The surface in question belongs to a ParE-like toxin from a type II toxin-antitoxin system of Pseudomonadota. The binder, a nanobody, covers the toxin's N-terminal strand and the neighboring helices, where a hydrophobic patch lies beside a run of acidic side chains.

Target sequence: MKPNYKPPFSRFVKKAHKPLQLAIEDAVEEICENPEIGEAKVGDLTGIWVYKFKFNRQEYLVAYRPPTPVETEQGAKVELLIIDFYQVGSHENFYDELKRYLRAEG

Starting nanobody: EVQLVESGGGLVQAGGSLRLSCAASGSIGNRFLRRWYRQAPGKQRELVASIFRKGSTNYVDSVKGRFTISRDNAENTLYLQMNSLKPEDTAVYYCWDITFYDINVEYWGQGTQVTVSS

Here is the predicted structure of the unmutated complex.
């Protein structure tokens, strides 16, 4: 699958130092190889998945949307499908910021 | 700016081998996800092989066991070793790269022709 990075995700990565950027890149690779590795969210975040990883004893979250069954049927091959990456960051205020972004986008 | 230049294509008889190379220019840092694509005349461009920065690989079923994707990070070069070539492998082969930090920027090579005669 091919990643597509939304502005909040890209802004965080651009500000992170190189070792953290590499850790985030590793997380994106794991999600692209197995989109079900994260936890599917419900309610206001339905359709969003969250993957957690640790770096330097701090937990980081990655919010993403894997392809839907409809989008999978439109794609000829799984490798051509897109995963949207919405946000990456530490746990503090993560979900509130994510919800604010999704409301403004939508 | 990143430029991708493929080489190593040519005309080969069925059962033969070719090694494709993709040289990357420019400062890219760690290359996250790199791929080979191919496009036969009158067909859509299709994925052939993928390699991630950590070395995980994936192949389309029609080339498994015959093709090997690899990379040399010191030379910023991507390879496709193609063995047991078939006429069905005839296509223009494209190198593809996506950076982790350039907001959804994809880089494509210009392509190299591979022609497998029977």

Numbering is sequential along each chain and follows no antibody scheme. Every structure, gain and loss described here is computed rather than measured.

At the start, the nanobody's CDR3 sets Phe100 against target Tyr5, Phe9, Val13, Ile24, Glu25 and Val28, while Arg53 and Lys54 in CDR2 form salt bridges with the acidic helix. Each mutant is made from the best design so far, the working design, and compared with it.

For R31S+F32K, the affinity prediction is a decline from the starting design. Neither CDR1 residue has a steady target contact beforehand, and the mutant cannot be placed reliably, so the contacts don't explain the loss. Both substitutions are dropped.

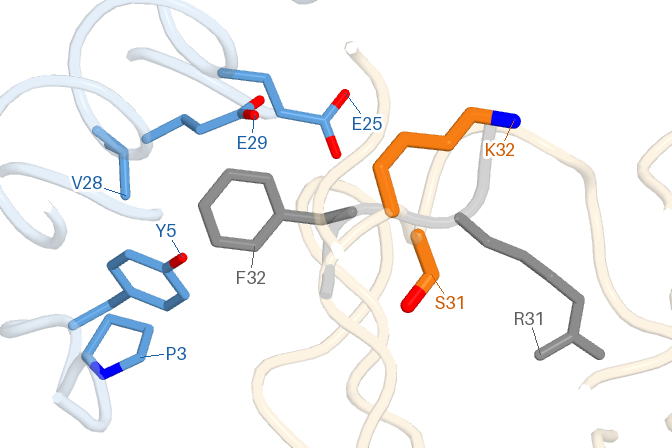
R31S+F32K near target Pro3, Tyr5, Glu25, Val28 and Glu29, with old side chains in gray, new ones in orange and target residues in blue. The close-ups each come from a single predicted structure, whose polar contacts are dashed; the discussion ignores those that don't recur across predictions.

R31F+N104L is a probable impairment on this target, as modelled. Arg31 in CDR1 has no steady partner, but Asn104 in CDR3 rests against target Tyr5 and hydrogen-bonds to its backbone. A leucine side chain cannot make that bond, which may be the cost, though the mutant's pose is uncertain. The starting design stays.

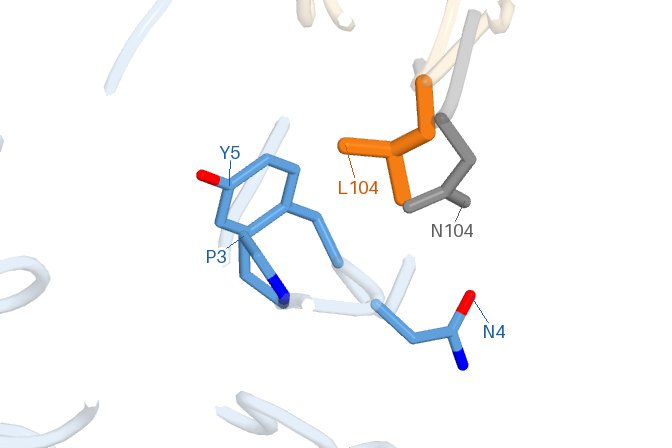
N104L beside target Pro3, Asn4 and Tyr5, with the mutant overlaid on the earlier pose.

K54P+F100Y is predicted to weaken binding and is set aside. Proline removes the CDR2 charge that pairs with target Glu30 and constrains the backbone, while tyrosine brings a hydroxyl to CDR3's contact with the hydrophobic patch. Either could hurt, and no dependable pose emerges to help decide.

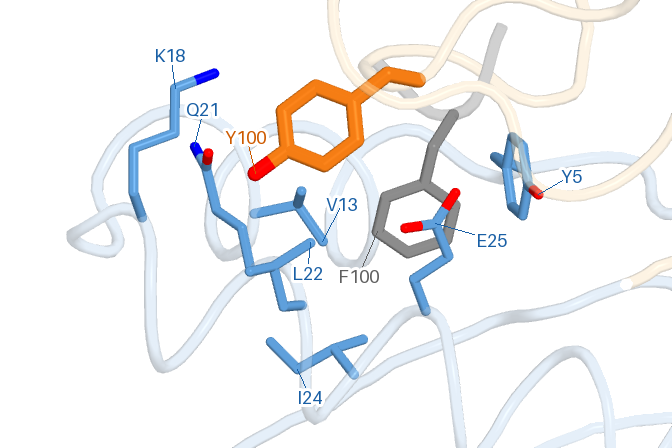
F100Y overlaid on the earlier pose, among target residues including Tyr5, Val13, Ile24 and Glu25.

The K54R+I103M mutant gives a predicted affinity gain. Where binder Lys54 pairs only with target Glu30, arginine bridges to Glu29, Glu30 and Glu33, lies against Asp26 and makes a backbone hydrogen bond with Glu29. Its broad guanidinium group plausibly suits clustered carboxylates. In CDR3, Met103 settles onto target Tyr5 and Ser10, which isoleucine only grazes. Binder Phe32 and Asn58 also pick up target Pro3 and Glu79, respectively. Both substitutions are kept, their contributions unseparated.

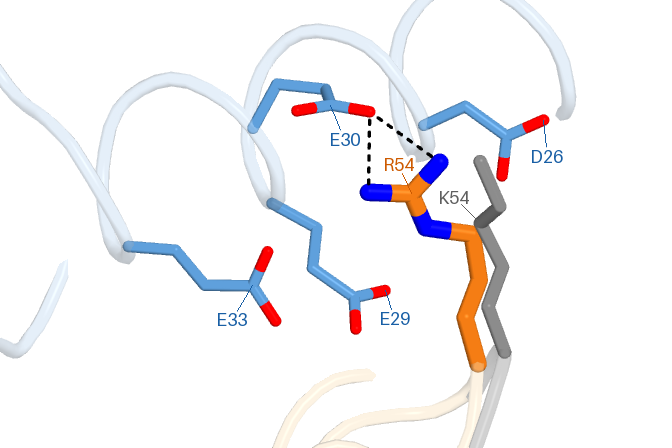
K54R with target Asp26, Glu29, Glu30 and Glu33.

With F52W+I98Q, computed affinity improves over the working design. In CDR2, tryptophan keeps the contacts that phenylalanine now has with target Glu29 and Cys32, and its larger ring also reaches Pro3, which binder Phe32 releases. Gln98 in CDR3 brushes target Lys2, Pro3 and Tyr5, where isoleucine has no steady contact. Better coverage of the strand may be the benefit, and both go forward.

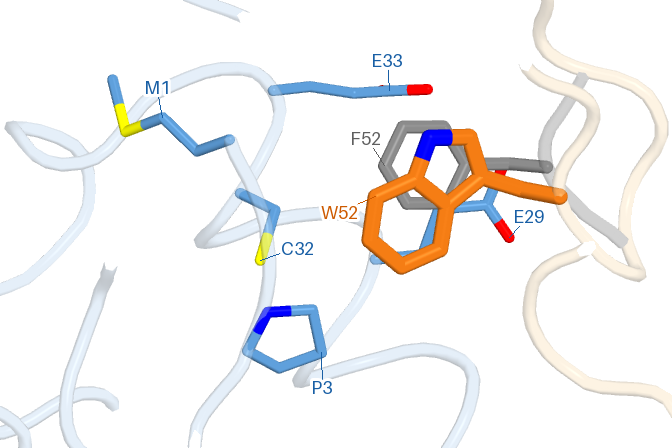
F52W with target Met1, Pro3, Glu29, Cys32 and Glu33.

Should W52N+Y101L be made, recognition of the target is expected to deteriorate sharply. The mutant has no reliable pose, but a small polar asparagine seems unlikely to replace the binder tryptophan's packing against target Pro3, Glu29 and Cys32. Tyr101 in CDR3 has no steady contact to lose at this stage. The pair is discarded.

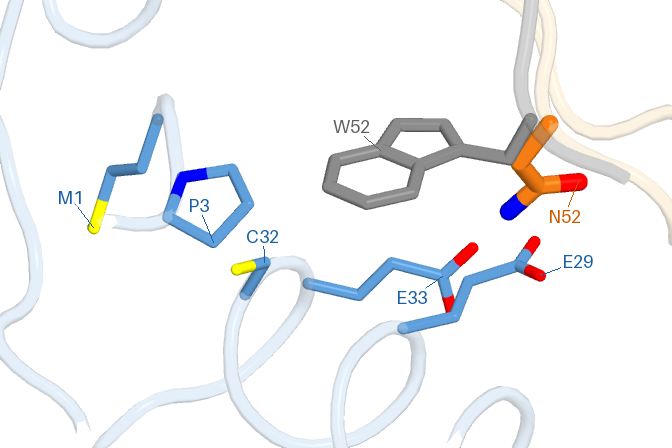
W52N overlaid on the earlier pose, near target Met1, Pro3, Glu29, Cys32 and Glu33.

For L33Y+Y101L, the affinity prediction is an improvement, and both are kept. Leu33 in CDR1 only skims the target's N-terminus, whereas tyrosine meets Pro3 and hydrogen-bonds to the Met1 backbone. Binder Leu101 finds target Gln21. Target Glu33 gains packing and a hydrogen bond from binder Trp52, while its bond to binder Ser56 becomes simple contact. Since Y101L is acceptable here, W52N is the likelier cause of the previous loss.

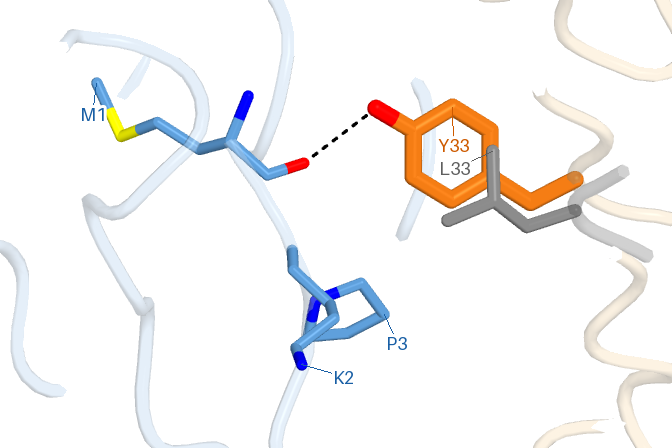
L33Y with target Met1, Lys2 and Pro3.

F32I+R35M is modelled as a large impairment, and neither CDR1 substitution is kept. Binder Phe32 by now lies against target Glu25 and Val28, while isoleucine scarcely reaches Glu25. Binder Met35 packs against target Lys2, which arginine only grazes, but the hydrogen bonds from binder Tyr33 and Trp52 disappear, as does framework Leu47's contact with target Glu79. The damage appears to spread beyond the substituted sites.

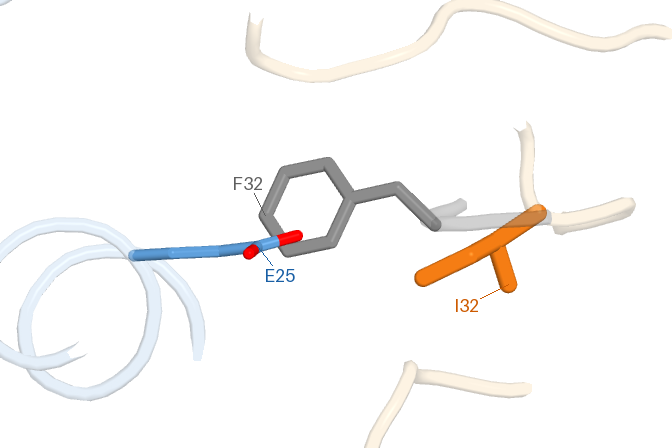
F32I near target Glu25, with the old binder overlaid on the new pose.

Y33L+R53K is predicted to strengthen binding. Binder Leu33 returns, now against target Lys2, giving up tyrosine's contacts with Met1 and Pro3. Binder Lys53 concentrates its packing and charge on target Glu25, whereas arginine also engages Leu22 and Asp26. Elsewhere, binder Phe32 gains target Glu29, Leu47 gains target Leu80, and Arg54 regains a salt bridge to target Glu33 as Trp52 lets go of it. With so many trades, the contacts offer no single explanation. Both substitutions go forward.

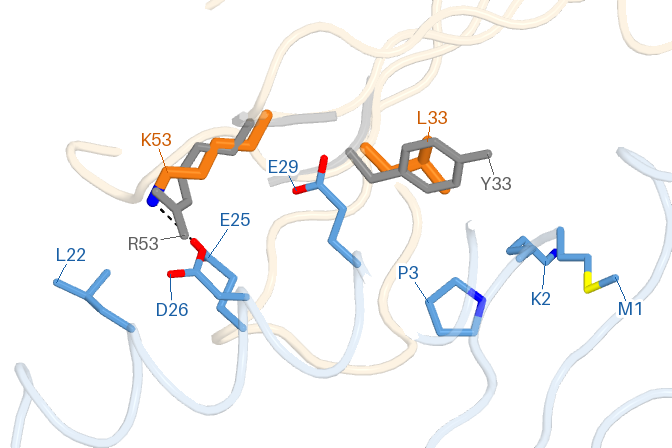
Y33L+R53K with target Met1, Lys2, Pro3, Leu22, Glu25, Asp26 and Glu29.

The M103L+N104G mutant gives a large predicted affinity loss and is dropped. Binder Leu103 keeps methionine's contacts with target Tyr5, Ser10 and Val13 and adds Lys14. Binder Gly104, however, loses the hydrogen bond to target Tyr5 and most of the packing there. That loss, perhaps with a floppier CDR3, is the more plausible cause.

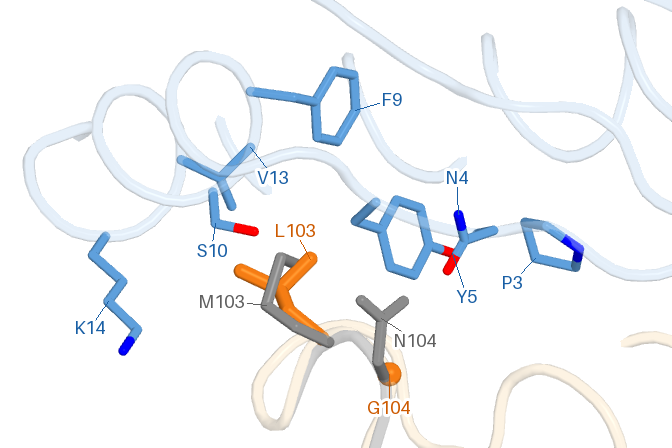
M103L+N104G with target residues including Tyr5, Ser10, Val13 and Lys14.

With L33P+R35F, computed affinity falls far below the working design's. In CDR1, proline shifts the contact from target Lys2 to Pro3. Phenylalanine still touches target Lys2 but cannot supply arginine's hydrogen bond to the Glu79 backbone. Binder Leu47 also leaves target Glu79 and Leu80, suggesting that this edge of the interface loosens, and binder Arg54 loses its bridge to target Glu33. Neither is retained.

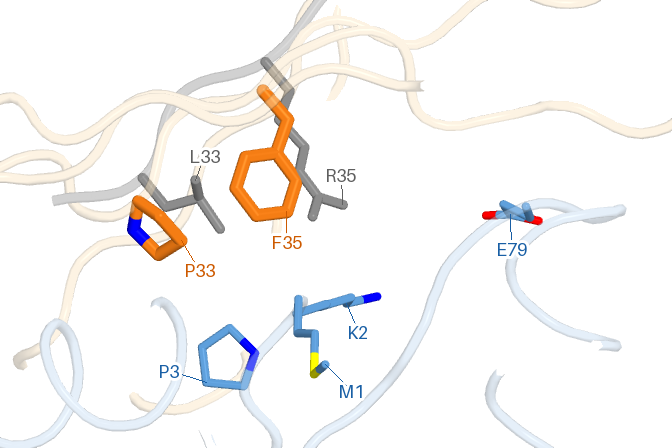
L33P+R35F with target Met1, Lys2, Pro3 and Glu79.

Should N30W+Q98I be made, recognition is predicted to deteriorate. Asn30 in CDR1 hardly reaches target Glu25, whereas tryptophan hydrogen-bonds to it and covers Lys18 and Leu22 as well. Binder Ile98 turns a light touch on target Pro3 into packing. Although binder Arg35 slips off target Lys2, the contacts don't readily explain the decline. The working design stands.

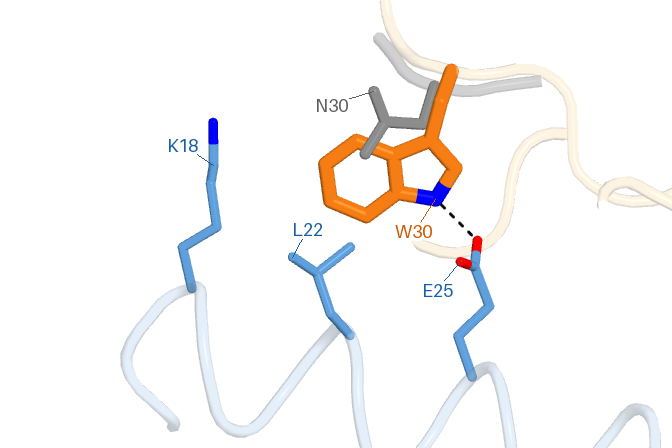
N30W with target Lys18, Leu22 and Glu25.

For F32L+F100I, the affinity prediction is a decline, so both phenylalanines stay. Binder Leu32 holds target Glu25 and Val28 but loses Glu29, and binder Ile100 no longer reaches target Ile24 or Val28. The smaller side chains probably cover the patch less fully. New polar contacts, from binder Lys53 to target Asp26 and binder Asn104 to target Asn4, apparently don't compensate.

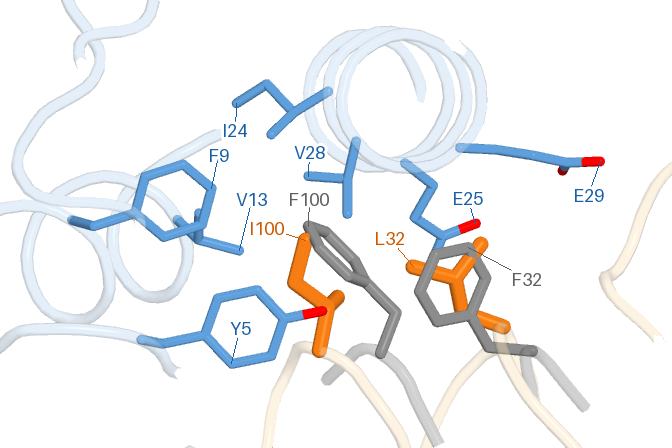
F32L+F100I with target Tyr5, Phe9, Val13, Ile24, Glu25, Val28 and Glu29.

N30Y+Q98N comes out as a probable impairment of modelled binding and is left behind. Binder Tyr30 adds packing against target Leu22 and Glu25, while the shorter Asn98 loses glutamine's faint contact with target Lys2 and Pro3. As with N30W+Q98I, the cost could lie in adding the ring or in removing the glutamine.

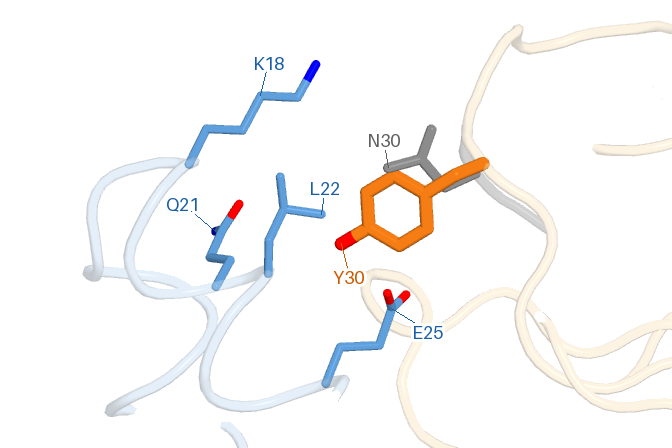
N30Y with target Lys18, Gln21, Leu22 and Glu25.

N104Y+E106Q is predicted to weaken binding greatly, and no trustworthy pose is found. In CDR3, a bulky ring replaces the amide that bonds to the target's Tyr5 backbone, and neutral glutamine removes the salt bridge to target Lys2. Together they presumably undo the grip on the strand. Both are discarded.

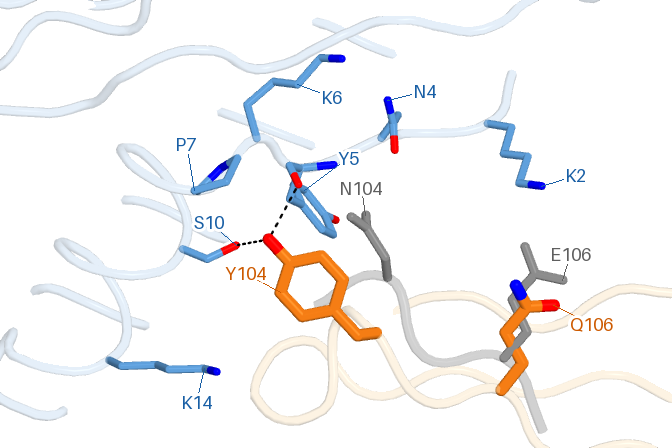
N104Y+E106Q with target residues including Lys2, Asn4 and Tyr5.

The K53H+F100M mutant gives a steep predicted affinity loss and is not kept. Binder His53, shorter and mostly uncharged, touches target Leu22 in place of bridging to Glu25. Binder Met100 reaches the same residues as phenylalanine, though a flexible chain may fit them less snugly than a ring. Binder Phe32, Arg35 and Leu47 also lose their respective contacts with target Glu29, Glu79 and Leu80.

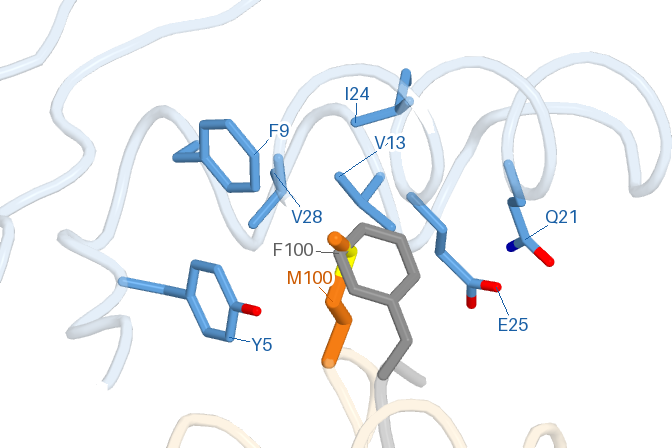
F100M with target Tyr5, Phe9, Val13, Gln21, Ile24, Glu25 and Val28.

With S56N+F100Y, computed affinity is greatly diminished, and the working design stays. In CDR2, Asn56 hydrogen-bonds to target Glu29 and Glu33, where serine only brushes Glu33. Binder Tyr100, however, abandons the hydrophobic patch apart from a glancing touch on target Tyr5, and binder Met103 loses target Val13. The hydroxyl is probably hard to bury there, which would also fit K54P+F100Y.

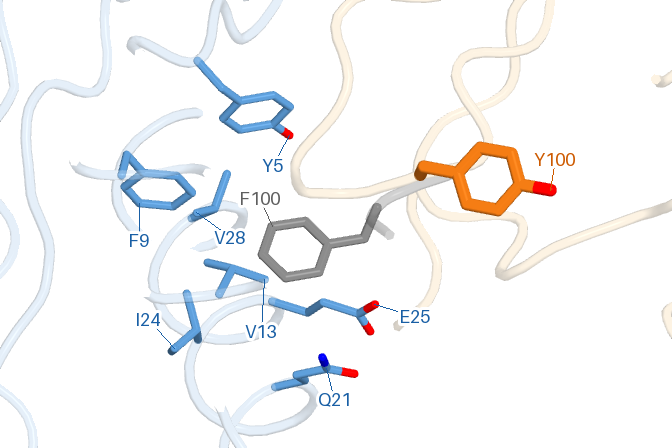
F100Y with target Tyr5, Phe9, Val13, Gln21, Ile24, Glu25 and Val28.

The best design overall carries F52W+R53K+K54R+I98Q+Y101L+I103M, with position 33 back at leucine, and is predicted to bind far better than the start.

Final sequence: EVQLVESGGGLVQAGGSLRLSCAASGSIGNRFLRRWYRQAPGKQRELVASIWKRGSTNYVDSVKGRFTISRDNAENTLYLQMNSLKPEDTAVYYCWDQTFLDMNVEYWGQGTQVTVSS

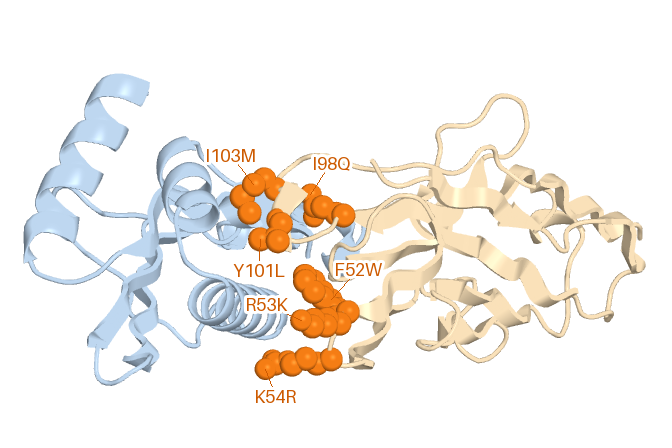
The final complex, with the target in pale blue, the binder in pale orange and side chains that differ from the start as orange spheres.

Because substitutions come in pairs, preferences at single positions are inferences. On the target's hydrophobic patch, the predictions favor binder Phe100, flanked by aromatic Phe32 and nonpolar Leu101 and Met103. Along the acidic helix they favor positive charge in CDR2, with Lys53 at target Glu25 and Arg54 across target Glu29, Glu30 and Glu33, plus the large ring of binder Trp52 against target Glu29 and Cys32.

At the strand, they favor specific polar partners: binder Asn104 for the target's Tyr5 backbone and binder Glu106 for target Lys2, with binder Leu33, Trp96 and Gln98 nearby. Binder Arg35 and Leu47 hold the edge at target Glu79 and Leu80.

The predictions disfavor mutants that add a hydroxyl or remove the ring at binder position 100, shrink the aromatics at 32 or 52, strip the charge from 35, 53, 54 or 106, or replace Asn104. Extra contacts from binder positions 30 and 56 bring no net predicted gain in the pairings tried, so weigh any new contact against what the rest of the interface gives up.